# Tuning a helical minibinder against a Bradyrhizobium DUF465 protein

The starting design is a 71-residue minibinder that lays its second and third helices against a DUF465 domain-containing protein from Bradyrhizobium. All structures and binding outcomes described here are computational predictions, not measurements.

Target sequence: MLDEDFARIRAHRNNIHRYRRLLGTRLSDIERQFIERRLAEEETALKALAAQTFPVAFTPPKGQPASSFFGGGGRPSPA

Starting design: SPAEREASRLRKEIKRRLAKLSLVDDPDIQRRAQFLQDDVDDGEKAGQPLSQLRWALAIISELEREVRAAQ

Predicted structure:
């Protein structure tokens, strides 16, 4: 169901924001490596989920950032 | 399963050691311990691998070394 898919996308985006914020703080090398790995995993999961949720409308043309398809108004494909 | 029992054992050890770190009077240590506790709790719900728990233990050991070095 699309509501569940949007909730999952939002959760991944929130985690990505949280991890990026943490990477701007004082961390040991091992902590930084751990958070960077977790961030990369979240980014990969978000990309896969978005492609699964909106397969036709969000196959971006080469050279456009994927964020322009998700942030540009938040409207999914017509129901 | 043996892996789930080992993960449960590691989580208990992690929680115990993080509780002690949370009592250290150092806001940076407290913040870093809280982040790790939250990450381990979230990962339990998502089926985290044992390697992630062992990595968390390595971070705890580093935090404990930093606390000892500051005394």
């Amino acid at each position: 169901m699309l509501d569940e898919d949007f909730a999952r996308i939002r959760a991944h985006r929130n985690n990505i924001h949280r991890y990026r914020r943490l990477l701007g703080t004082r961390l040991s090398d091992i902590e930084r490596q751990f958070i960077e790995r977790r961030l990369a995993e979240e980014e990969t999961a978000l990309k896969a989920l978005a492609a699964q949720t909106f397969p036709v409308a969000f196959t971006p043309p080469k050279g456009q950032p994927a964020s322009s398809f998700f942030g540009g108004g938040g409207r999914p494909s017509p129901a | 399963s043996p892996a789930e029992r080992e993960a449960s054992r590691l989580r208990k050890e992690i929680k115990r050691r993080l509780a002690k770190l949370s009592l250290v009077d150092d806001p940076d240590i407290q913040r870093r311990a809280q982040f790790l506790q939250d990450d381990v709790d979230d990962g339990e719900k998502a089926g985290q691998p044992l390697s992630q728990l062992r990595w968390a233990l390595a971070i705890i050991s580093e935090l404990e070394r930093e606390v000892r070095a500051a005394q």

The site spans two target helices and the loop between them. From binder helix 2, F35 rests on a hydrophobic patch formed by target Y19, L22, F34 and I35, while L36 touches target F34. Salt bridges surround this patch: binder D28, R32, D39 and D42 pair with target R26, E31, R38 and R18, respectively. Along helix 3, binder Q52, W55, I59 and E62 cover the face of the target helix that carries I30 and F34.

Each variant is made from, and compared with, the best design so far, called the reference. Edits always name binder residues.

## The central face and the target loop

D39Y/I59K decreases predicted affinity. In the reference, binder D39 pairs with target R38 and lies against F34, while binder I59 contacts target I30, E31 and F34. The variant cannot be placed reliably on the target, so its contacts are unknown. Losing a salt bridge or putting a charge on a largely hydrophobic surface could each be costly.

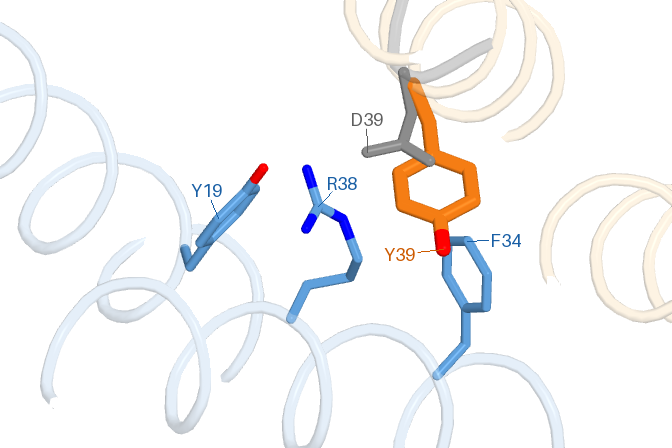
D39Y laid onto the reference pose near target Y19, F34 and R38, with the old side chain gray, the new one orange and target residues blue. Throughout, dashed lines are the polar contacts of just the one model drawn; the discussion ignores those that don't recur across predictions.

D39S/I59W is also predicted to bind more weakly, and its pose is uncertain. Serine cannot replace the charge that binder D39 offers target R38. Tryptophan keeps position 59 hydrophobic but may be too bulky for the space isoleucine fills.

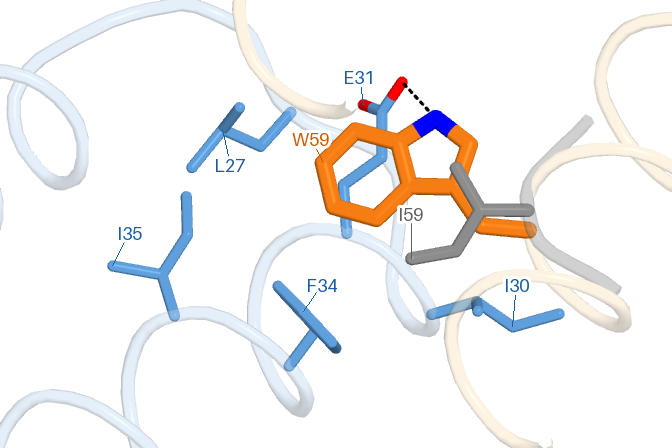
I59W beside target L27, I30, E31, F34 and I35.

With R31K/L63I, predicted affinity decreases. Both edits are conservative and peripheral: binder R31 only grazes target T25, and binder L63 just reaches target E31. No dependable pose emerges, and those faint original contacts do not explain the loss.

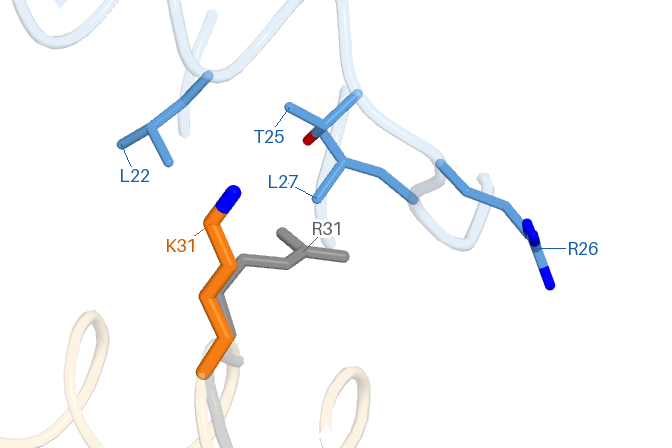
R31K overlaid on the reference pose, with target L22, T25, R26 and L27.

R31K/F35I/E62Y lowers predicted affinity and leaves the binding geometry unresolved. Binder F35 spans the hydrophobic patch in the reference, and binder E62 leans on target I30. A smaller, branched isoleucine may cover the patch less well than a ring, but R31K also appears in the previous weaker variant, so the cause remains open.

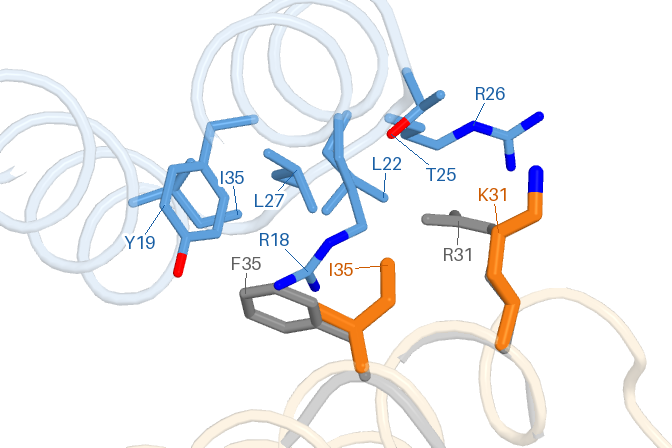
F35I and R31K laid onto the reference pose, with target residues including Y19, L22, T25 and I35.

The A58S/I59R variant is predicted to bind more weakly. Binder A58 sits at the fringe of target I30, whereas binder I59 lies directly against it. There is no reliable new pose to inspect, but this is another charged replacement for I59, consistent with a preference for nonpolar packing there.

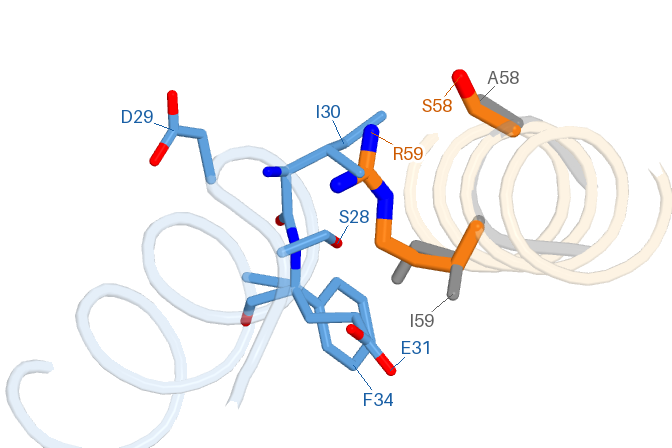
I59R and A58S superimposed on the reference pose near target I30, E31 and F34.

R32V alone decreases predicted affinity. Binder R32 both lies along target E31 and forms a salt bridge with it. Valine has neither the reach nor the charge to do the same, and it is less comfortable in a helix. These are plausible costs, although the variant's placement is uncertain.

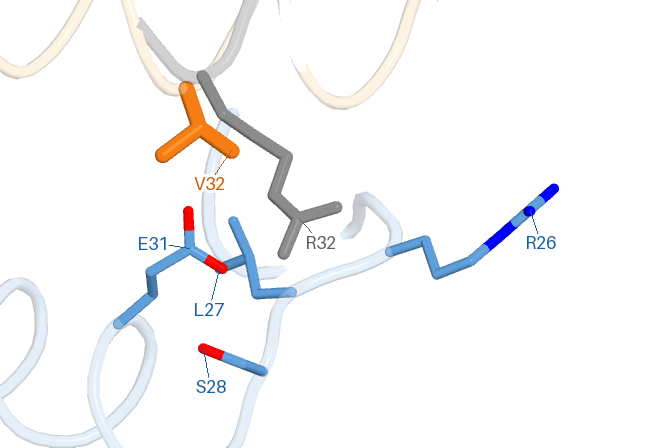
R32V laid onto the reference pose beside target R26, L27, S28 and E31.

Predicted affinity also falls with R32K/A58V/I59Y, which yields no trustworthy pose. Lysine retains the charge facing target E31 but lacks arginine's broad hydrogen-bonding group. The other edits add bulk near target I30 and could crowd it. The starting design remains the reference.

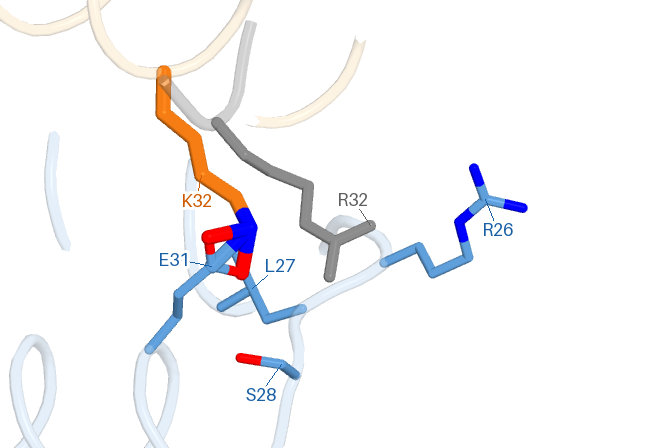
R32K with target R26, L27, S28 and E31.

## Helix 3 and the target's arginines

Q52E greatly increases predicted affinity. Binder Q52 rests against target F34 and R38, whereas the new E52 forms a salt bridge with R38. Glutamate is almost the same size and shape as glutamine, so the benefit probably comes from placing a negative charge beside the target's adjacent arginines, R37 and R38. Q52E is carried forward in the new reference.

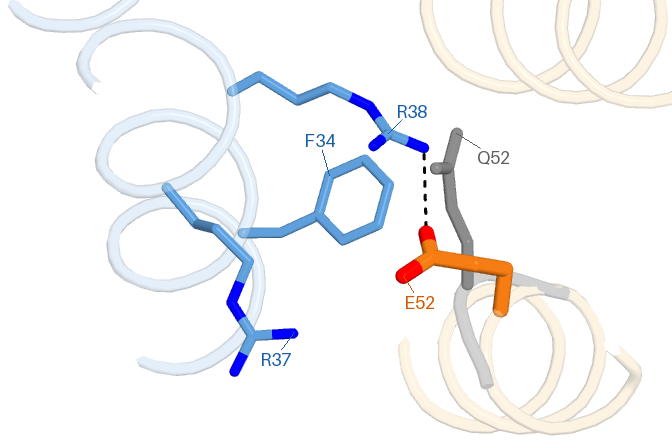
Q52E beside target F34, R37 and R38.

E52W is predicted to bind far more weakly. It removes the charge that pairs with target R38, and the binder no longer has a well-defined placement. Even with target F34 nearby, a large aromatic side chain appears to be a poor substitute for the acid.

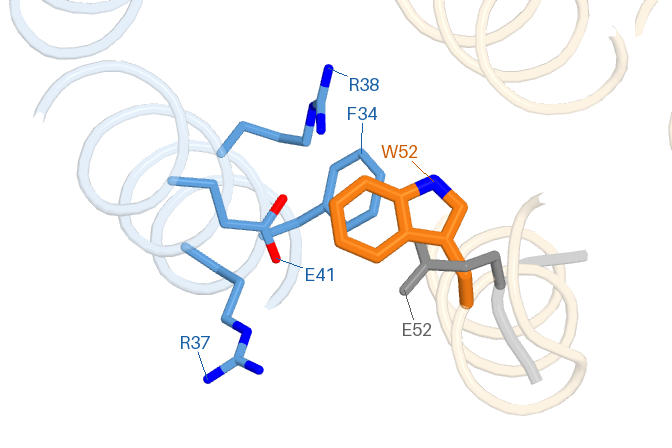
E52W with target F34, R37, R38 and E41.

E62L causes a large decrease in predicted affinity. In the reference, binder E62 touches target S28 and I30. Leucine might seem a natural partner for that isoleucine, yet the variant has no convincing pose. The old contacts do not reveal whether leucine's shape or the loss of charge is responsible.

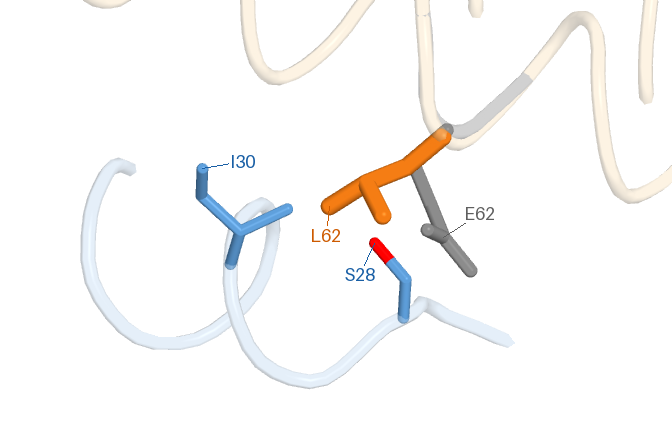
E62L overlaid on the reference pose next to target S28 and I30.

D39E/W55A is predicted to bind more tightly. Longer by one methylene group, binder E39 keeps the contacts with target R38 and F34, adds a salt bridge to R18, and both hydrogen-bonds to and lies against Y19. Binder A55 touches only target F34, giving up tryptophan's contacts with I30, Q33 and R37. Nearby, binder E52 loses its bridge to target R38 and settles against F34.

The extra reach of E39 is an attractive explanation, although this variant alone cannot separate the edits. Both join Q52E in the reference.

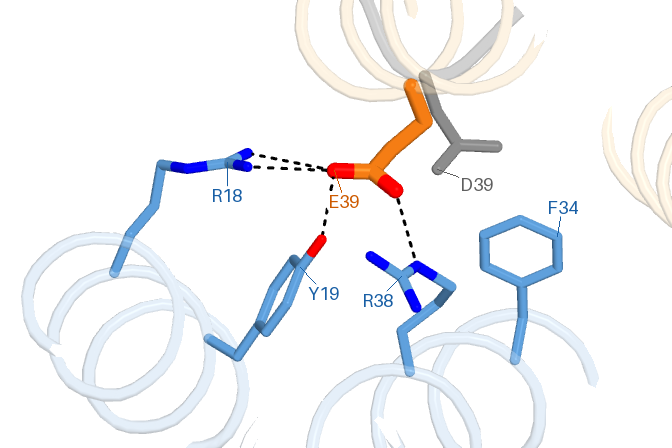
D39E among target R18, Y19, F34 and R38.

## The surface around target I30 and F34

With A58K/L63I, predicted affinity decreases sharply. Binder K58, like the alanine before it, only brushes target I30, while binder I63 makes fuller contact with target E31 than leucine does. Binder R32 also gains packing against E31, and binder E39 loses its contact with target F34. These modest shifts do not account for so large a loss, and they show that added contact need not mean tighter predicted binding.

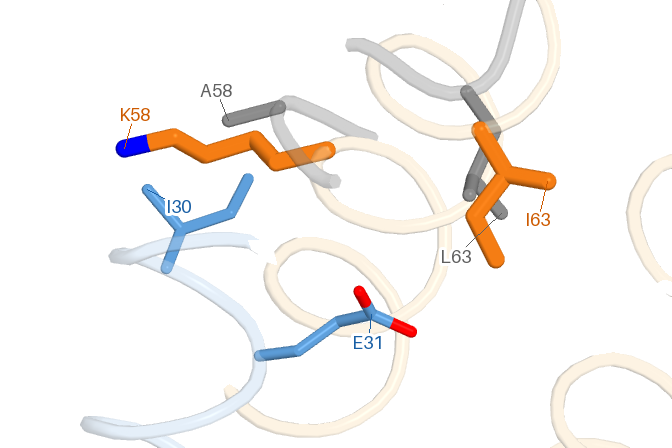
L63I and A58K near target I30 and E31.

R31L/E52D/A58F is predicted to bind much more weakly. In the current reference, binder R31 hydrogen-bonds to target T25 and the backbone of R26, while binder E52 touches target F34 and pairs with R37. A leucine side chain cannot make those hydrogen bonds, aspartate may fall short of the arginine, and phenylalanine may crowd target I30. With the pose unresolved, any of these could contribute.

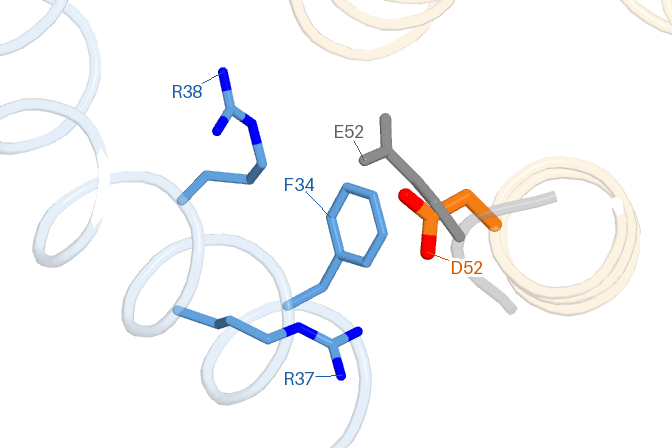
E52D beside target F34, R37 and R38.

A55W leaves predicted affinity about the same. Where alanine touches only target F34, the restored tryptophan also covers I30, Q33 and R37 and hydrogen-bonds to the I30 backbone. Elsewhere, binder E66 gains a salt bridge with target R26, and binder F35 loses contact with target F34. The gains and losses may offset each other, and the reference keeps A55. Since position 55 makes little difference here, the earlier gain from D39E/W55A most likely belongs to D39E.

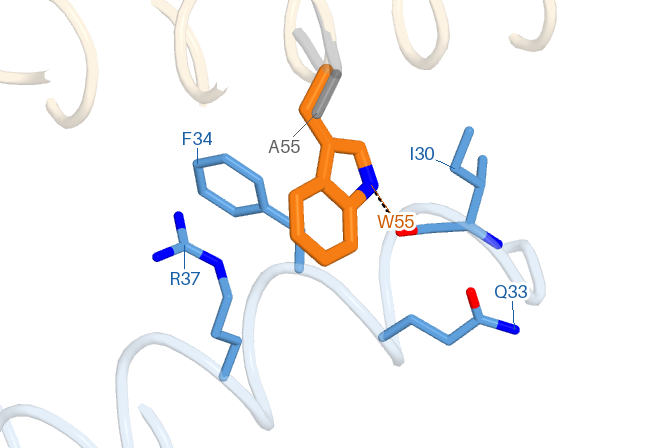
A55W with target I30, Q33, F34 and R37.

Predicted affinity drops steeply with E52G. Glycine makes no lasting contact with the target, so the packing against target F34 and the salt bridge to R37 both disappear. Added contact between binder R32 and target E31 does not make up for this. Glycine may also loosen the helix, but its result agrees with those for glutamine and tryptophan in pointing to a preference for glutamate.

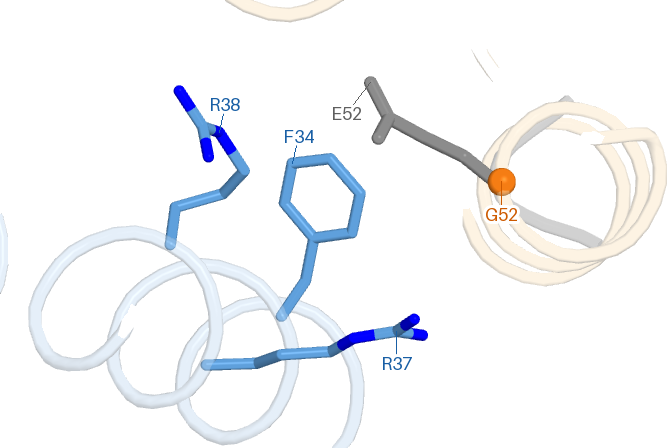
E52G next to target F34, R37 and R38.

A55W/A56M/E62V increases predicted affinity. Binder W55 again covers target I30, Q33, F34 and R37 and bonds to the I30 backbone. Binder M56 reaches target F34 from a position where alanine has no stable contact, and binder V62 takes over glutamate's contact with target I30. Binder E39 loses its packing against target F34, while binder E66 no longer sits close to the like-charged target E31.

Because A55W alone is neutral, the gain presumably involves M56, V62 or their interplay with the tryptophan. Valine's presence also shows that position 62 need not be charged in this setting, despite the earlier result with leucine. All three edits are carried forward.

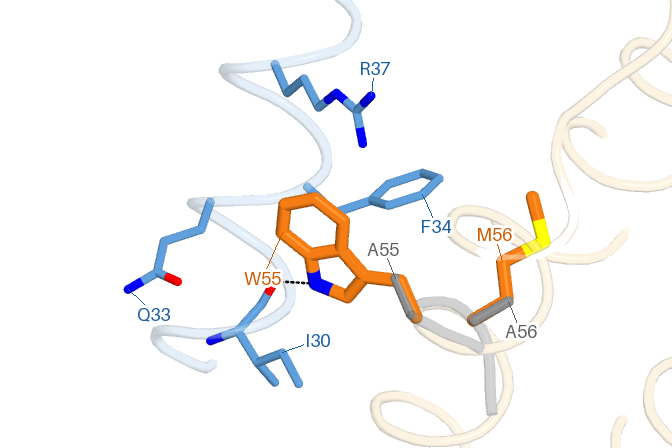
A55W and A56M beside target I30, Q33, F34 and R37.

## Helix 2 and the polar rim

D42G/E66R is predicted to bind far more weakly. Binder G42 loses aspartate's salt bridge to target R18, and binder R66 makes no consistent contact where glutamate skims target S28. Binder R31 also loses its hold on target T25 and the R26 backbone, although binder R32 picks up a hydrogen bond to that backbone. The lost ion pair, a more flexible helix and the rearranged loop contacts are all possible causes.

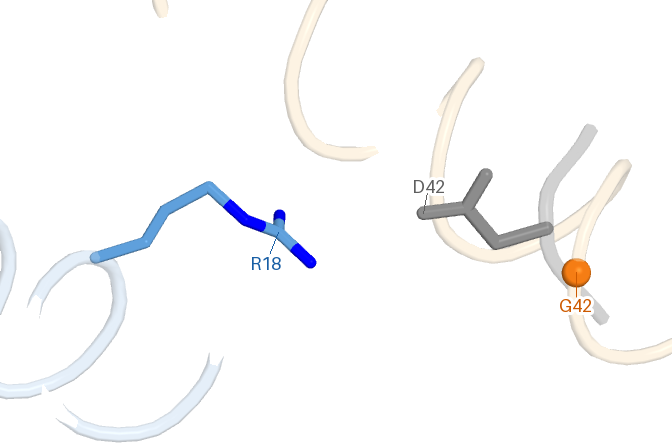
D42G with target R18.

R31S/F35E/D38E greatly decreases predicted affinity, and no reliable pose is found. Serine is probably too short to reproduce the hydrogen bonds from binder R31 to the target loop. F35E puts a charge where a ring covers target Y19, L22, F34 and I35, and burying a charge without a partner is usually costly. Binder D38 has only marginal contact with target R18, though an effect from its edit cannot be excluded.

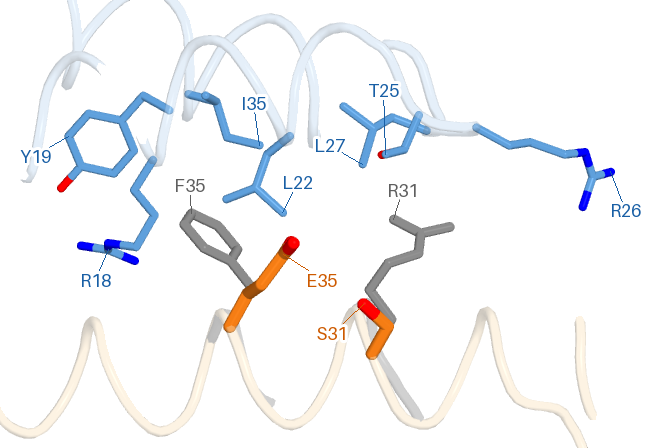
F35E and R31S laid onto the reference pose, with target residues including Y19, L22, T25, R26 and I35.

Much weaker binding is predicted for R31Q/R32I/F35S. The edits replace the arginine that holds target T25 and R26, the arginine that pairs with target E31, and the ring on the hydrophobic patch. The variant's contacts cannot be read with confidence. Its result fits the earlier loss with R32V, and a small polar serine would be expected to leave much of the patch uncovered.

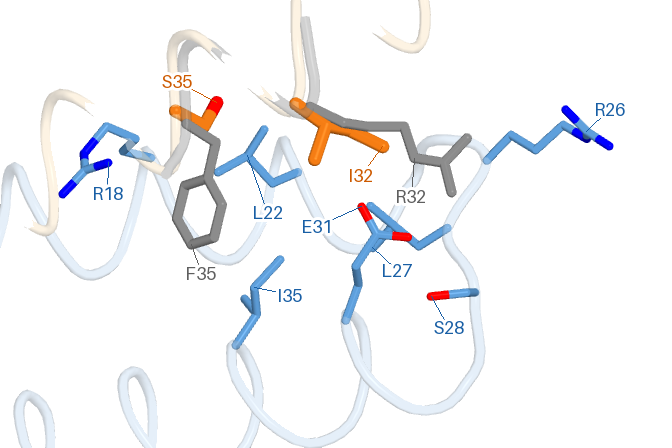
F35S and R32I superimposed on the reference pose, with target residues including L22, R26, E31 and I35.

## The interface as a whole

The best design overall carries D39E/Q52E/A56M/E62V, with W55 as in the start, and is predicted to bind far more tightly than the starting design.

Final design: SPAEREASRLRKEIKRRLAKLSLVDDPDIQRRAQFLQDEVDDGEKAGQPLSELRWMLAIISVLEREVRAAQ

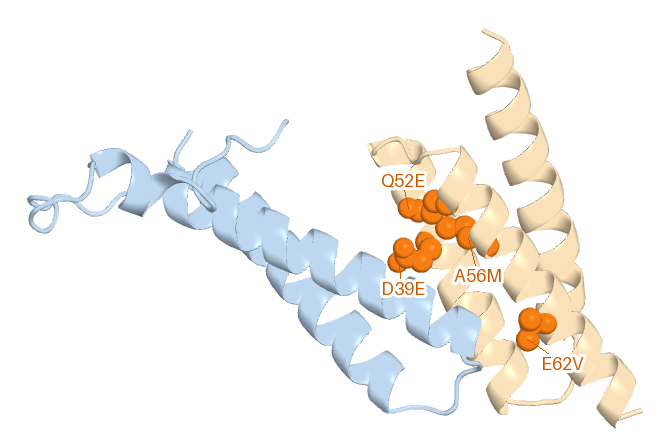
The whole final complex, with the target pale blue, the binder pale orange and the side chains that differ from the start shown as orange spheres.

This interface is modelled with confidence, although some like charges remain close: binder R32 lies near target R26, and binder E52 near target E41. E52 touches target F34 but has no salt bridge in this pose, so its value may lie in the generally positive surroundings more than in one fixed pairing.

The predictions favor a hydrophobic centre built around target F34 and I30. It consists of an aromatic ring at binder position 35, isoleucine at 59, and the combination of W55, M56 and V62. Tryptophan at 55 covers a broad surface, but alanine does about as well in the one direct comparison.

Around that centre, the predictions favor charged side chains with enough reach. Glutamate at binder positions 52 and 39 has the clearest support, close to target R18, R37 and R38. Arginine at 32 suits target E31. Binder R31 on the target loop and D42 opposite target R18 also appear worth keeping, although they change only alongside other edits.

The predictions disfavor glutamine, tryptophan or glycine at 52, valine at 32 and leucine at 62. On the less direct evidence of combined edits, they also argue against smaller or polar residues at 35, charged or bulky ones at 59, and larger side chains at 58.